The target was S-adenosylmethionine decarboxylase from Actinomycetes.

Target sequence: MLDFDFSGTHVIADVYDIEPQAVSDESRIVAALAEGITRSGATICGMQTKRFEPAGFTAMFLLSESHVSVHTYPDQNSLFFDAFTCGSRCNPERVIDHLIAALGECSHRVEIIKRGGPGEIYTRTAA

Starting minibinder sequence: MTQAEKQRFFARGQAEARRMSDDELARGIERARESLRRSPGVDYETLYKLVAYLQVRQMRQQARQ

Co-folded model of the target and the binder:
Amino acid sequence: MLDFDFSGTHVIADVYDIEPQAVSDESRIVAALAEGITRSGATICGMQTKRFEPAGFTAMFLLSESHVSVHTYPDQNSLFFDAFTCGSRCNPERVIDHLIAALGECSHRVEIIKRGGPGEIYTRTAA
Amino acid sequence: MTQAEKQRFFARGQAEARRMSDDELARGIERARESLRRSPGVDYETLYKLVAYLQVRQMRQQARQ
């Protein structure tokens, strides 16, 4: 039996070609993220949202298992997304899938990174 | 609106949801979704309440497994 406490799944996504009404709809995006988070198996502890000038917003969720965030760029019909959950119990891909479904027509690029586990540790040192 | 005020909405929403039956909670979620769809701006009270209701529903479903 192998158990790894220092592990997790990081989902990083760029979403673009989003309909202007959808990328600006803070309520739709935050609700979709929350719904996706519950479907991922993660537990929401809290969230913060912040609007920016001239446009766009950031939403960040603190989870028992780590975090989810988005940063929107309405002038470019785009957003950045990232979700990290510790361990292997949660499926953070469900969060980006739910968000994409709620946005309607859009394009996206998703990277999934497995972090931690046994192996070499990279340490940066001064030259 | 301050982040402290937003967090109070979330905590209040959790407390409300914990007192609801499953049917009441499901209806509360749908009413919150509907209200947000009709709002011309961001109704943070309703948005944070929706998030709290979703969290409580998910915790109930997990507790039954």

Nothing was measured in an assay; all structures and effects on binding were predicted by a model.

## Variant 1: Y48H

With Y48H in helix 3 of the binder, binding was predicted to be comparable to that of the starting sequence. Tyrosine had rested against target M47, and histidine did the same, suggesting that the smaller ring could also cover this nonpolar side chain. The starting design remained the parent sequence.

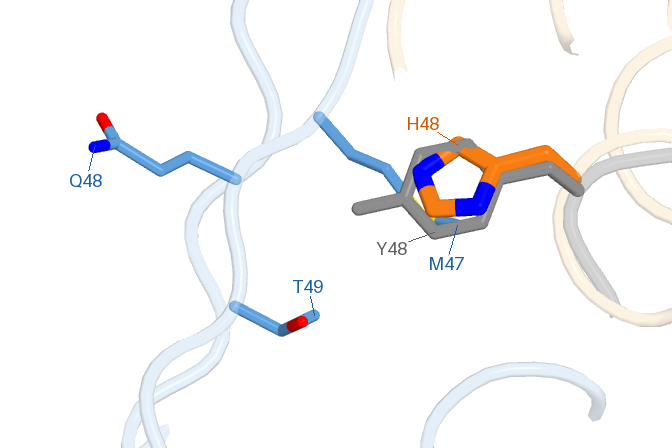
Y48H beside target M47, Q48 and T49, with the old side chain in gray, the new one in orange and target residues in blue. Each close-up shows one of several predicted models, with close polar atoms joined by dashes; some don't hold up in repeat predictions, and the text doesn't count them.

## Variant 2: V42M, L47F, L54E, Q55F

The predicted binding outlook for V42M, L47F, L54E and Q55F together was strongly negative. In the parent sequence, loop residue V42 met target E26, while helix 3 placed L47 against target S27 and V30, L54 against A34 and E35, and Q55 against I44. The variant could not be placed reliably and was discarded. Charge repulsion between E54 and target E35 may have contributed, as may the inability of phenylalanine's side chain to hydrogen-bond to the target I44 backbone.

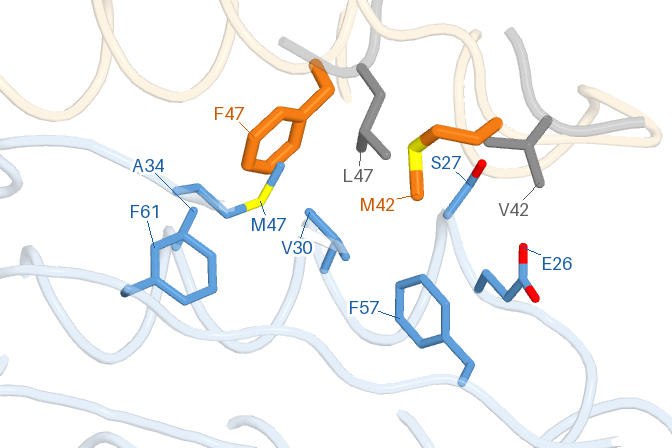
L47F and V42M with target E26, S27, V30, A34, M47, F57 and F61.

## Variant 3: V42E, Q62W

Under V42E and Q62W, the interface was expected to become much weaker. No dependable binding arrangement emerged, and neither substitution was kept. Glutamate would have brought a negative charge toward target E26, and bulky tryptophan replaced a glutamine that had hydrogen-bonded to the target G41 backbone. Either could have been responsible.

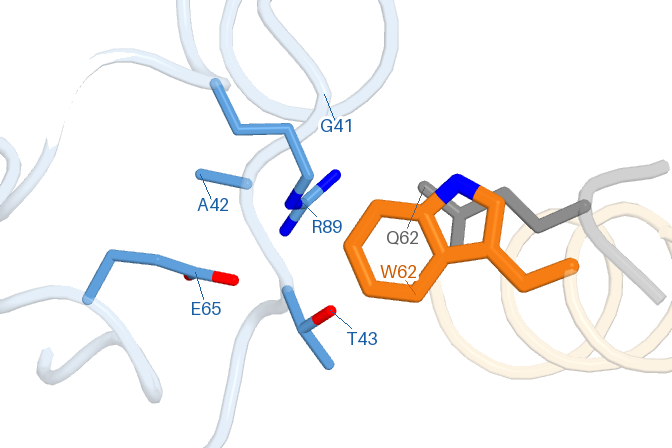
Q62W with target G41, A42, T43, E65 and R89.

## Variant 4: Q61E

When Q61E was made in helix 3, predicted binding was better. Neither residue touched the target consistently. Elsewhere, binder F10 gained contact with target I44 and binder Q55 with target T43, although binder Q58 lost its hydrogen bond to the target A42 backbone and binder R57 approached the like-charged target R39. The added negative charge may have eased that pairing of arginines. Q61E entered the parent sequence.

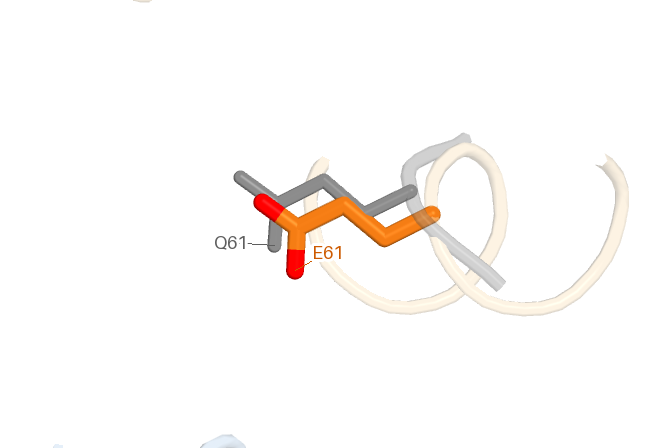
Q61E, with no target residue near enough to be shown.

## Variant 5: E34A, P40G

For E34A in helix 2 and P40G in the following loop, the computed binding outlook was negative. Neither position engaged the target steadily before or after, yet binder Q55 lost its contact with target T43 and its hydrogen bond to the I44 backbone. Exchanging rigid proline for flexible glycine may have loosened the support for helix 3. The pair was rejected.

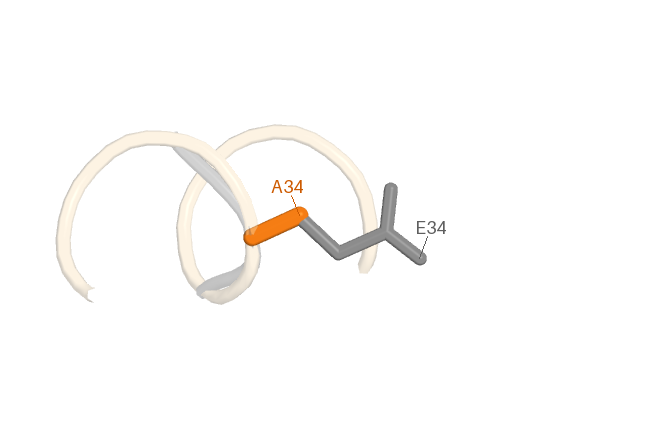
E34A, with no target residue within drawing range.

## Variant 6: L54A, Q55E

Under L54A and Q55E, the modelled interface became far weaker, and the parent sequence was retained. The variant had no reliable placement, so only the old contacts offered clues. Alanine removed most of the nonpolar surface that had covered target A34 and E35. Glutamate preserved the shape of Q55, but lacked the amide group that could donate a hydrogen bond to the target I44 backbone.

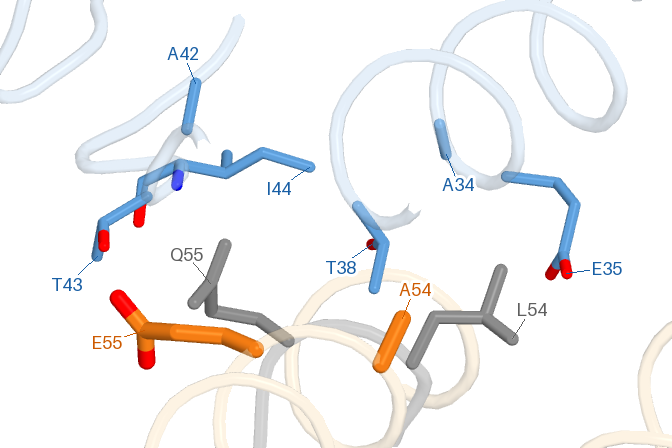
Q55E and L54A with target A34, E35, T38, A42, T43 and I44.

## Variant 7: Q58G

With Q58G in helix 3, binding was predicted to improve. Glutamine had pressed against target T38 and hydrogen-bonded to its backbone. Glycine only grazed that residue, but binder Q62 now settled against target G41. Although glycine usually destabilizes a helix, removing the side chain may have let this one fit more closely beside the target loop. Q58G was carried forward.

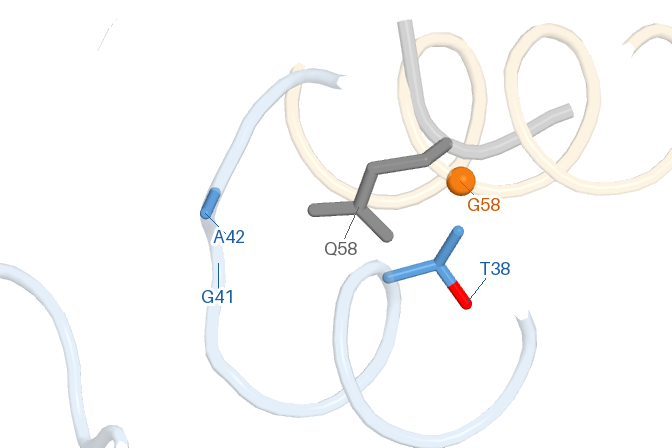
Q58G beside target T38, G41 and A42.

## Variant 8: Q3N

The predicted binding outlook for Q3N in helix 1 was neutral. Asparagine, shorter by one methylene group, maintained the contact with target Q48. Binder Q7 gained a hydrogen bond to the target C45 backbone without evident benefit, and the parent sequence kept Q3.

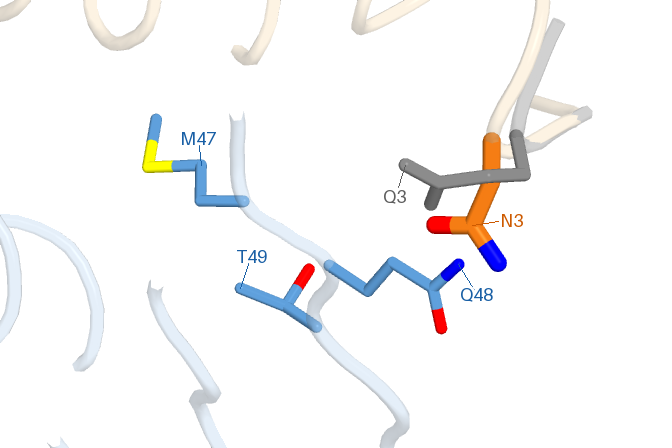
Q3N beside target M47, Q48 and T49.

## Variant 9: V42T, G58R

Under V42T and G58R, the interface was predicted to weaken greatly. Threonine made only glancing contact with target E26, S27 and R51. Arginine lay against target T38 and G41 and hydrogen-bonded to the G41 backbone, but came near the positively charged target R89.

Binder F10 also lost contact with target I44, and two salt bridges of the current parent sequence disappeared: binder R57 to target E35, and binder E61 to target R39. The new contacts apparently did not repay these costs, and the variant was dropped.

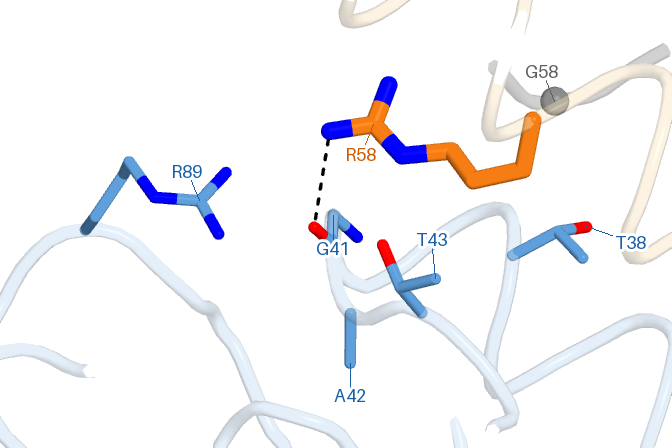
G58R with target T38, G41, A42, T43 and R89.

## Variant 10: R57Q

When R57Q was made in helix 3, predicted binding was much poorer. Arginine had formed a salt bridge with target E35, whereas neutral glutamine made no lasting contact, and binder Q62 no longer rested on target G41. This single substitution suggested that attraction to target E35 far outweighed any repulsion from target R39. R57 stayed.

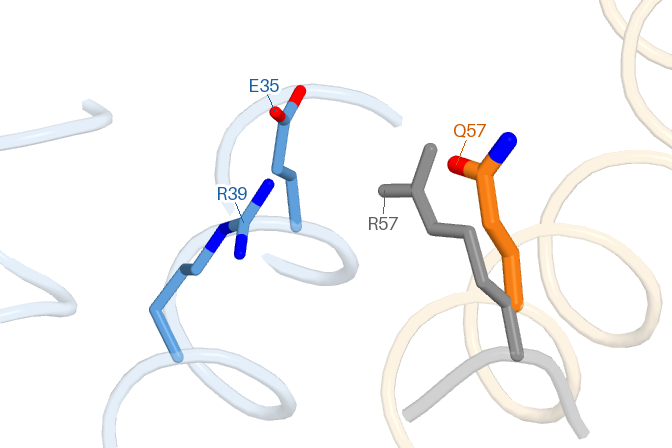
R57Q with target E35 and R39.

## Variant 11: A11E, R33Y, L54I, R64N

For A11E, R33Y, L54I and R64N, the computed binding outlook was positive. In helix 2, Y33 replaced a salt bridge to target E35 with a hydrogen bond and added contact with target A31, while nearby binder L36 reached target S27. I54 covered target A34 and E35 as leucine had, and positions 11 and 64 still made no steady contact. Broader packing by helix 2 was a plausible explanation, although no substitution was tested alone. All four joined the parent sequence.

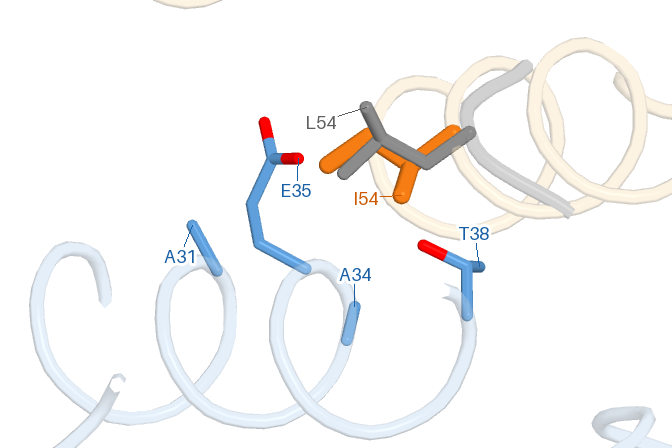
L54I with target A31, A34, E35 and T38.

## Variant 12: Q3N

Under Q3N, now in the updated parent sequence, the modelled interface became neither stronger nor weaker. Asparagine preserved the contact with target Q48 and added a hydrogen bond to the target T49 backbone. Either amide seemed to suit this strand, and Q3 was retained.

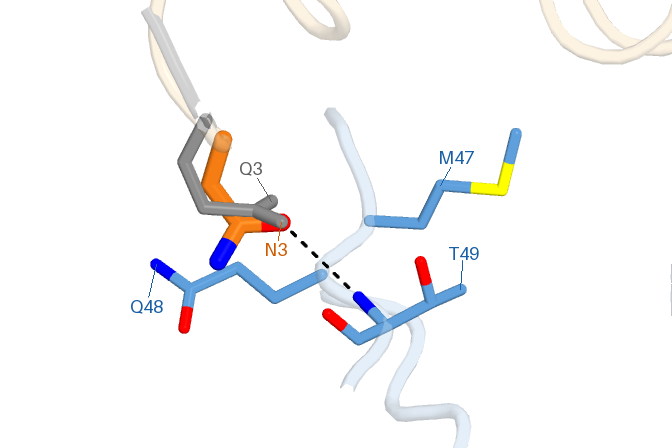
Q3N with target M47, Q48 and T49.

## Variant 13: Q7N, F10R

With Q7N and F10R in helix 1, binding was expected to be better. Position 7 only brushed the target in either form. F10 had lain across target I44, C45 and G46, whereas R10 hydrogen-bonded to the C45 backbone and leaned on M47, as arginine's polar tip and long aliphatic stem allow.

Binder Q3 and Y48 gained hydrogen bonds to the backbone of target M47 and T49, respectively, while binder V51 lost contact with target I44 and binder Q55 with target T43. The pair may have improved the fit along the target strand, and both were adopted.

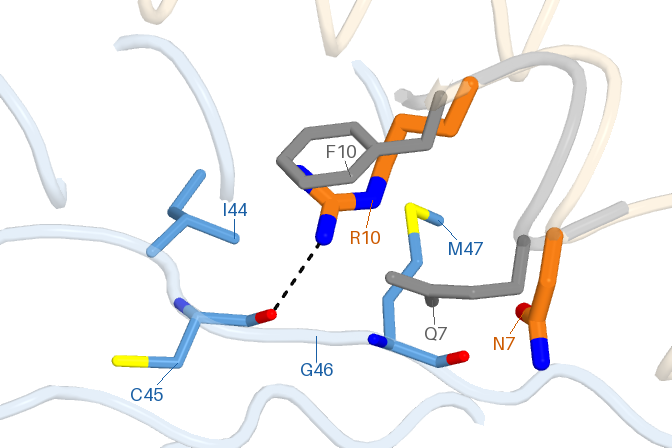
F10R and Q7N with target I44, C45, G46 and M47.

## Variant 14: Q3N, R10F, Y48A, I54L

The predicted binding outlook for Q3N, R10F, Y48A and I54L was neutral. Binder positions 3, 10 and 48 gave up hydrogen bonds to target M47, C45 and T49, respectively, and binder K6 lost its bond to the T49 backbone. L54 preserved the contacts of isoleucine.

Compensation may have come from F10 covering target I44 and M47, N7 bonding to the target M47 backbone, Q55 meeting target T43, and E61 forming a salt bridge with target R39. The parent sequence was unchanged.

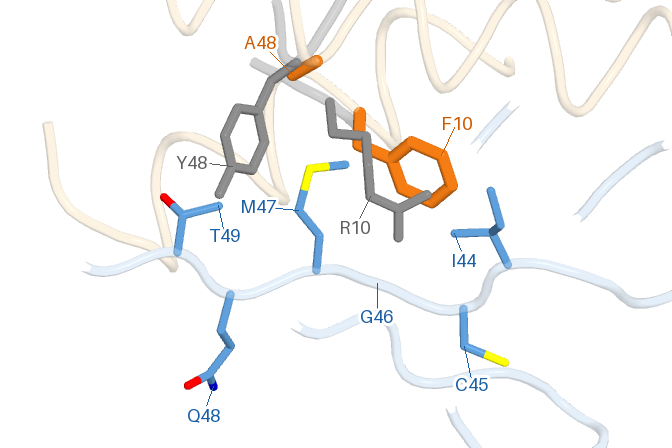
R10F and Y48A with target residues I44 through T49.

## Variant 15: G58R

Under G58R alone, the interface was predicted to become far weaker. Glycine had lightly touched target T38; with arginine, the binder took up a different position in which R58 had no consistent partner. A long, charged side chain was probably difficult to accommodate in the original arrangement. G58 was kept.

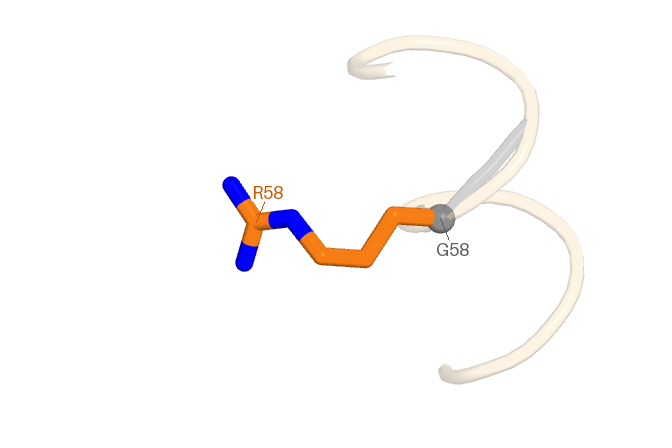
G58R, with the old binder superimposed on the new pose and no target residue close enough to draw.

## Variant 16: V42T, G58R

When V42T and G58R were made in the current parent sequence, predicted binding was poorer. T42 stayed against target E26 and hydrogen-bonded to both it and target R51. R58 contacted target T38 and bonded to its backbone. These added contacts did not explain the decline, although variant 15 pointed to the arginine. Neither substitution was carried forward.

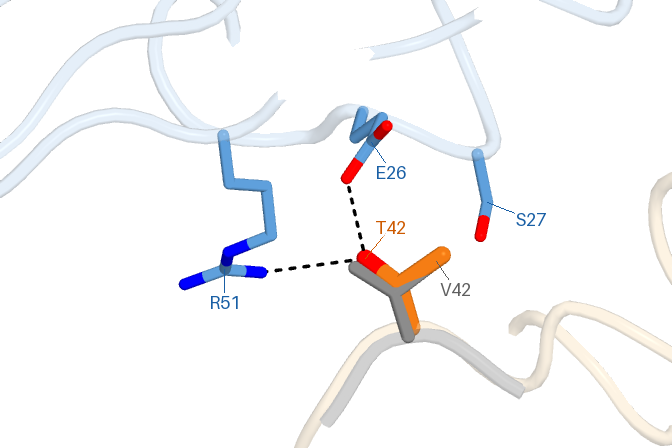
V42T with target E26, S27 and R51.

## Variant 17: V51L, I54Y

For V51L and I54Y, the computed binding outlook was strongly negative. V51 had sat between target A34 and M47, and I54 against target A34 and E35. Enlarging both side chains on the same face of helix 3 probably crowded the target helix, though no trustworthy complex was obtained to show this. The variant was set aside.

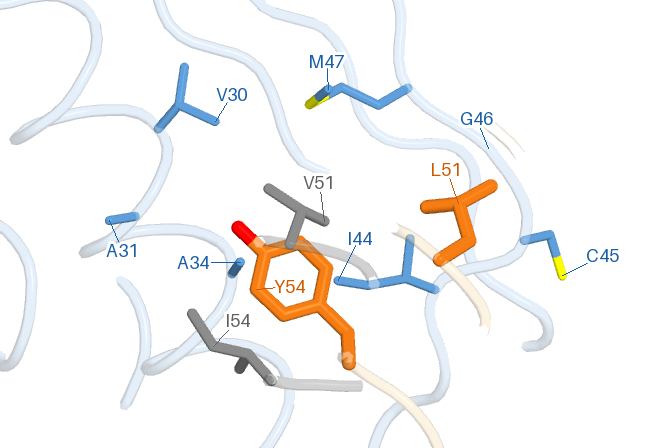
I54Y and V51L with target V30, A31, A34 and I44 through M47.

## Variant 18: V42T

Under V42T alone, the modelled interface was about as strong as before. Threonine, similar in shape to valine, kept the contact with target E26 and added a hydrogen bond to it, perhaps merely repaying the cost of removing water from its hydroxyl. This further implicated G58R in variants 9 and 16. The parent sequence kept V42.

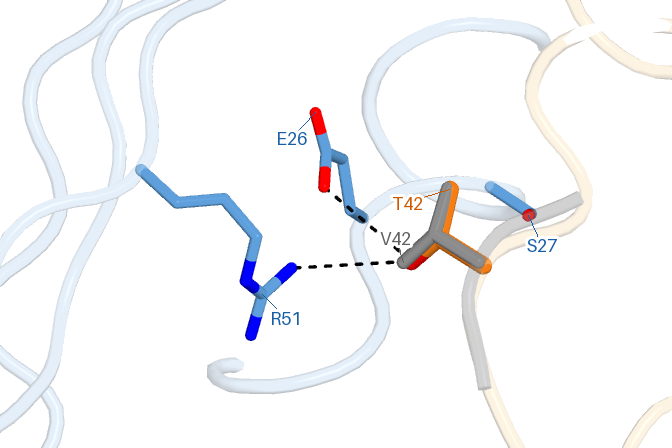
V42T beside target E26, S27 and R51.

## The resulting design

The best design was variant 13, which carried Q7N, F10R, A11E, R33Y, L54I, Q58G, Q61E and R64N. It was predicted to bind far better than the starting sequence, and its interface was modelled with confidence.

Final sequence: MTQAEKNRFRERGQAEARRMSDDELARGIERAYESLRRSPGVDYETLYKLVAYIQVRGMREQANQ

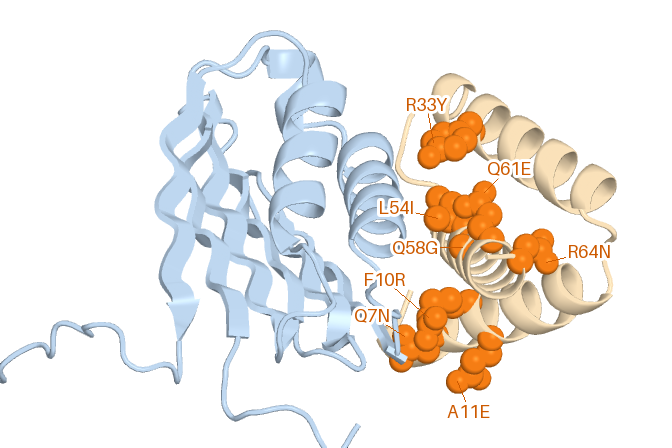
The final complex, with the target in pale blue, the binder in pale orange and side chains that differ from the start as orange spheres.

The predictions favored a helix 3 with moderately sized nonpolar residues, L47, V51 and isoleucine or leucine at 54, against the target surface around V30, A34 and M47. Beside these, binder Q55 hydrogen-bonded to the target I44 backbone, and binder R57 supplied a positive charge for target E35, the contact best supported by a single substitution. Glycine was preferred at binder position 58 and glutamate at 61.

Around this core, the favored design used the polar groups of Q3, K6, R10 and Y48 to engage the target backbone from C45 to T49, although other combinations did about as well. Binder Y33 and L36 extended the packing to target A31 and S27, while binder Y44 and a compact valine or threonine at 42 met target E26.

The predictions argued against arginine at binder position 58 and against removing the charge at 57. Less certainly, because the substitutions came in groups, they disfavored acidic residues at 42, 54 and 55, bulkier residues at 47, 51, 54, 55 and 62, alanine at 54, and E34A combined with P40G. Extra hydrogen bonds alone were an unreliable guide to better predicted binding.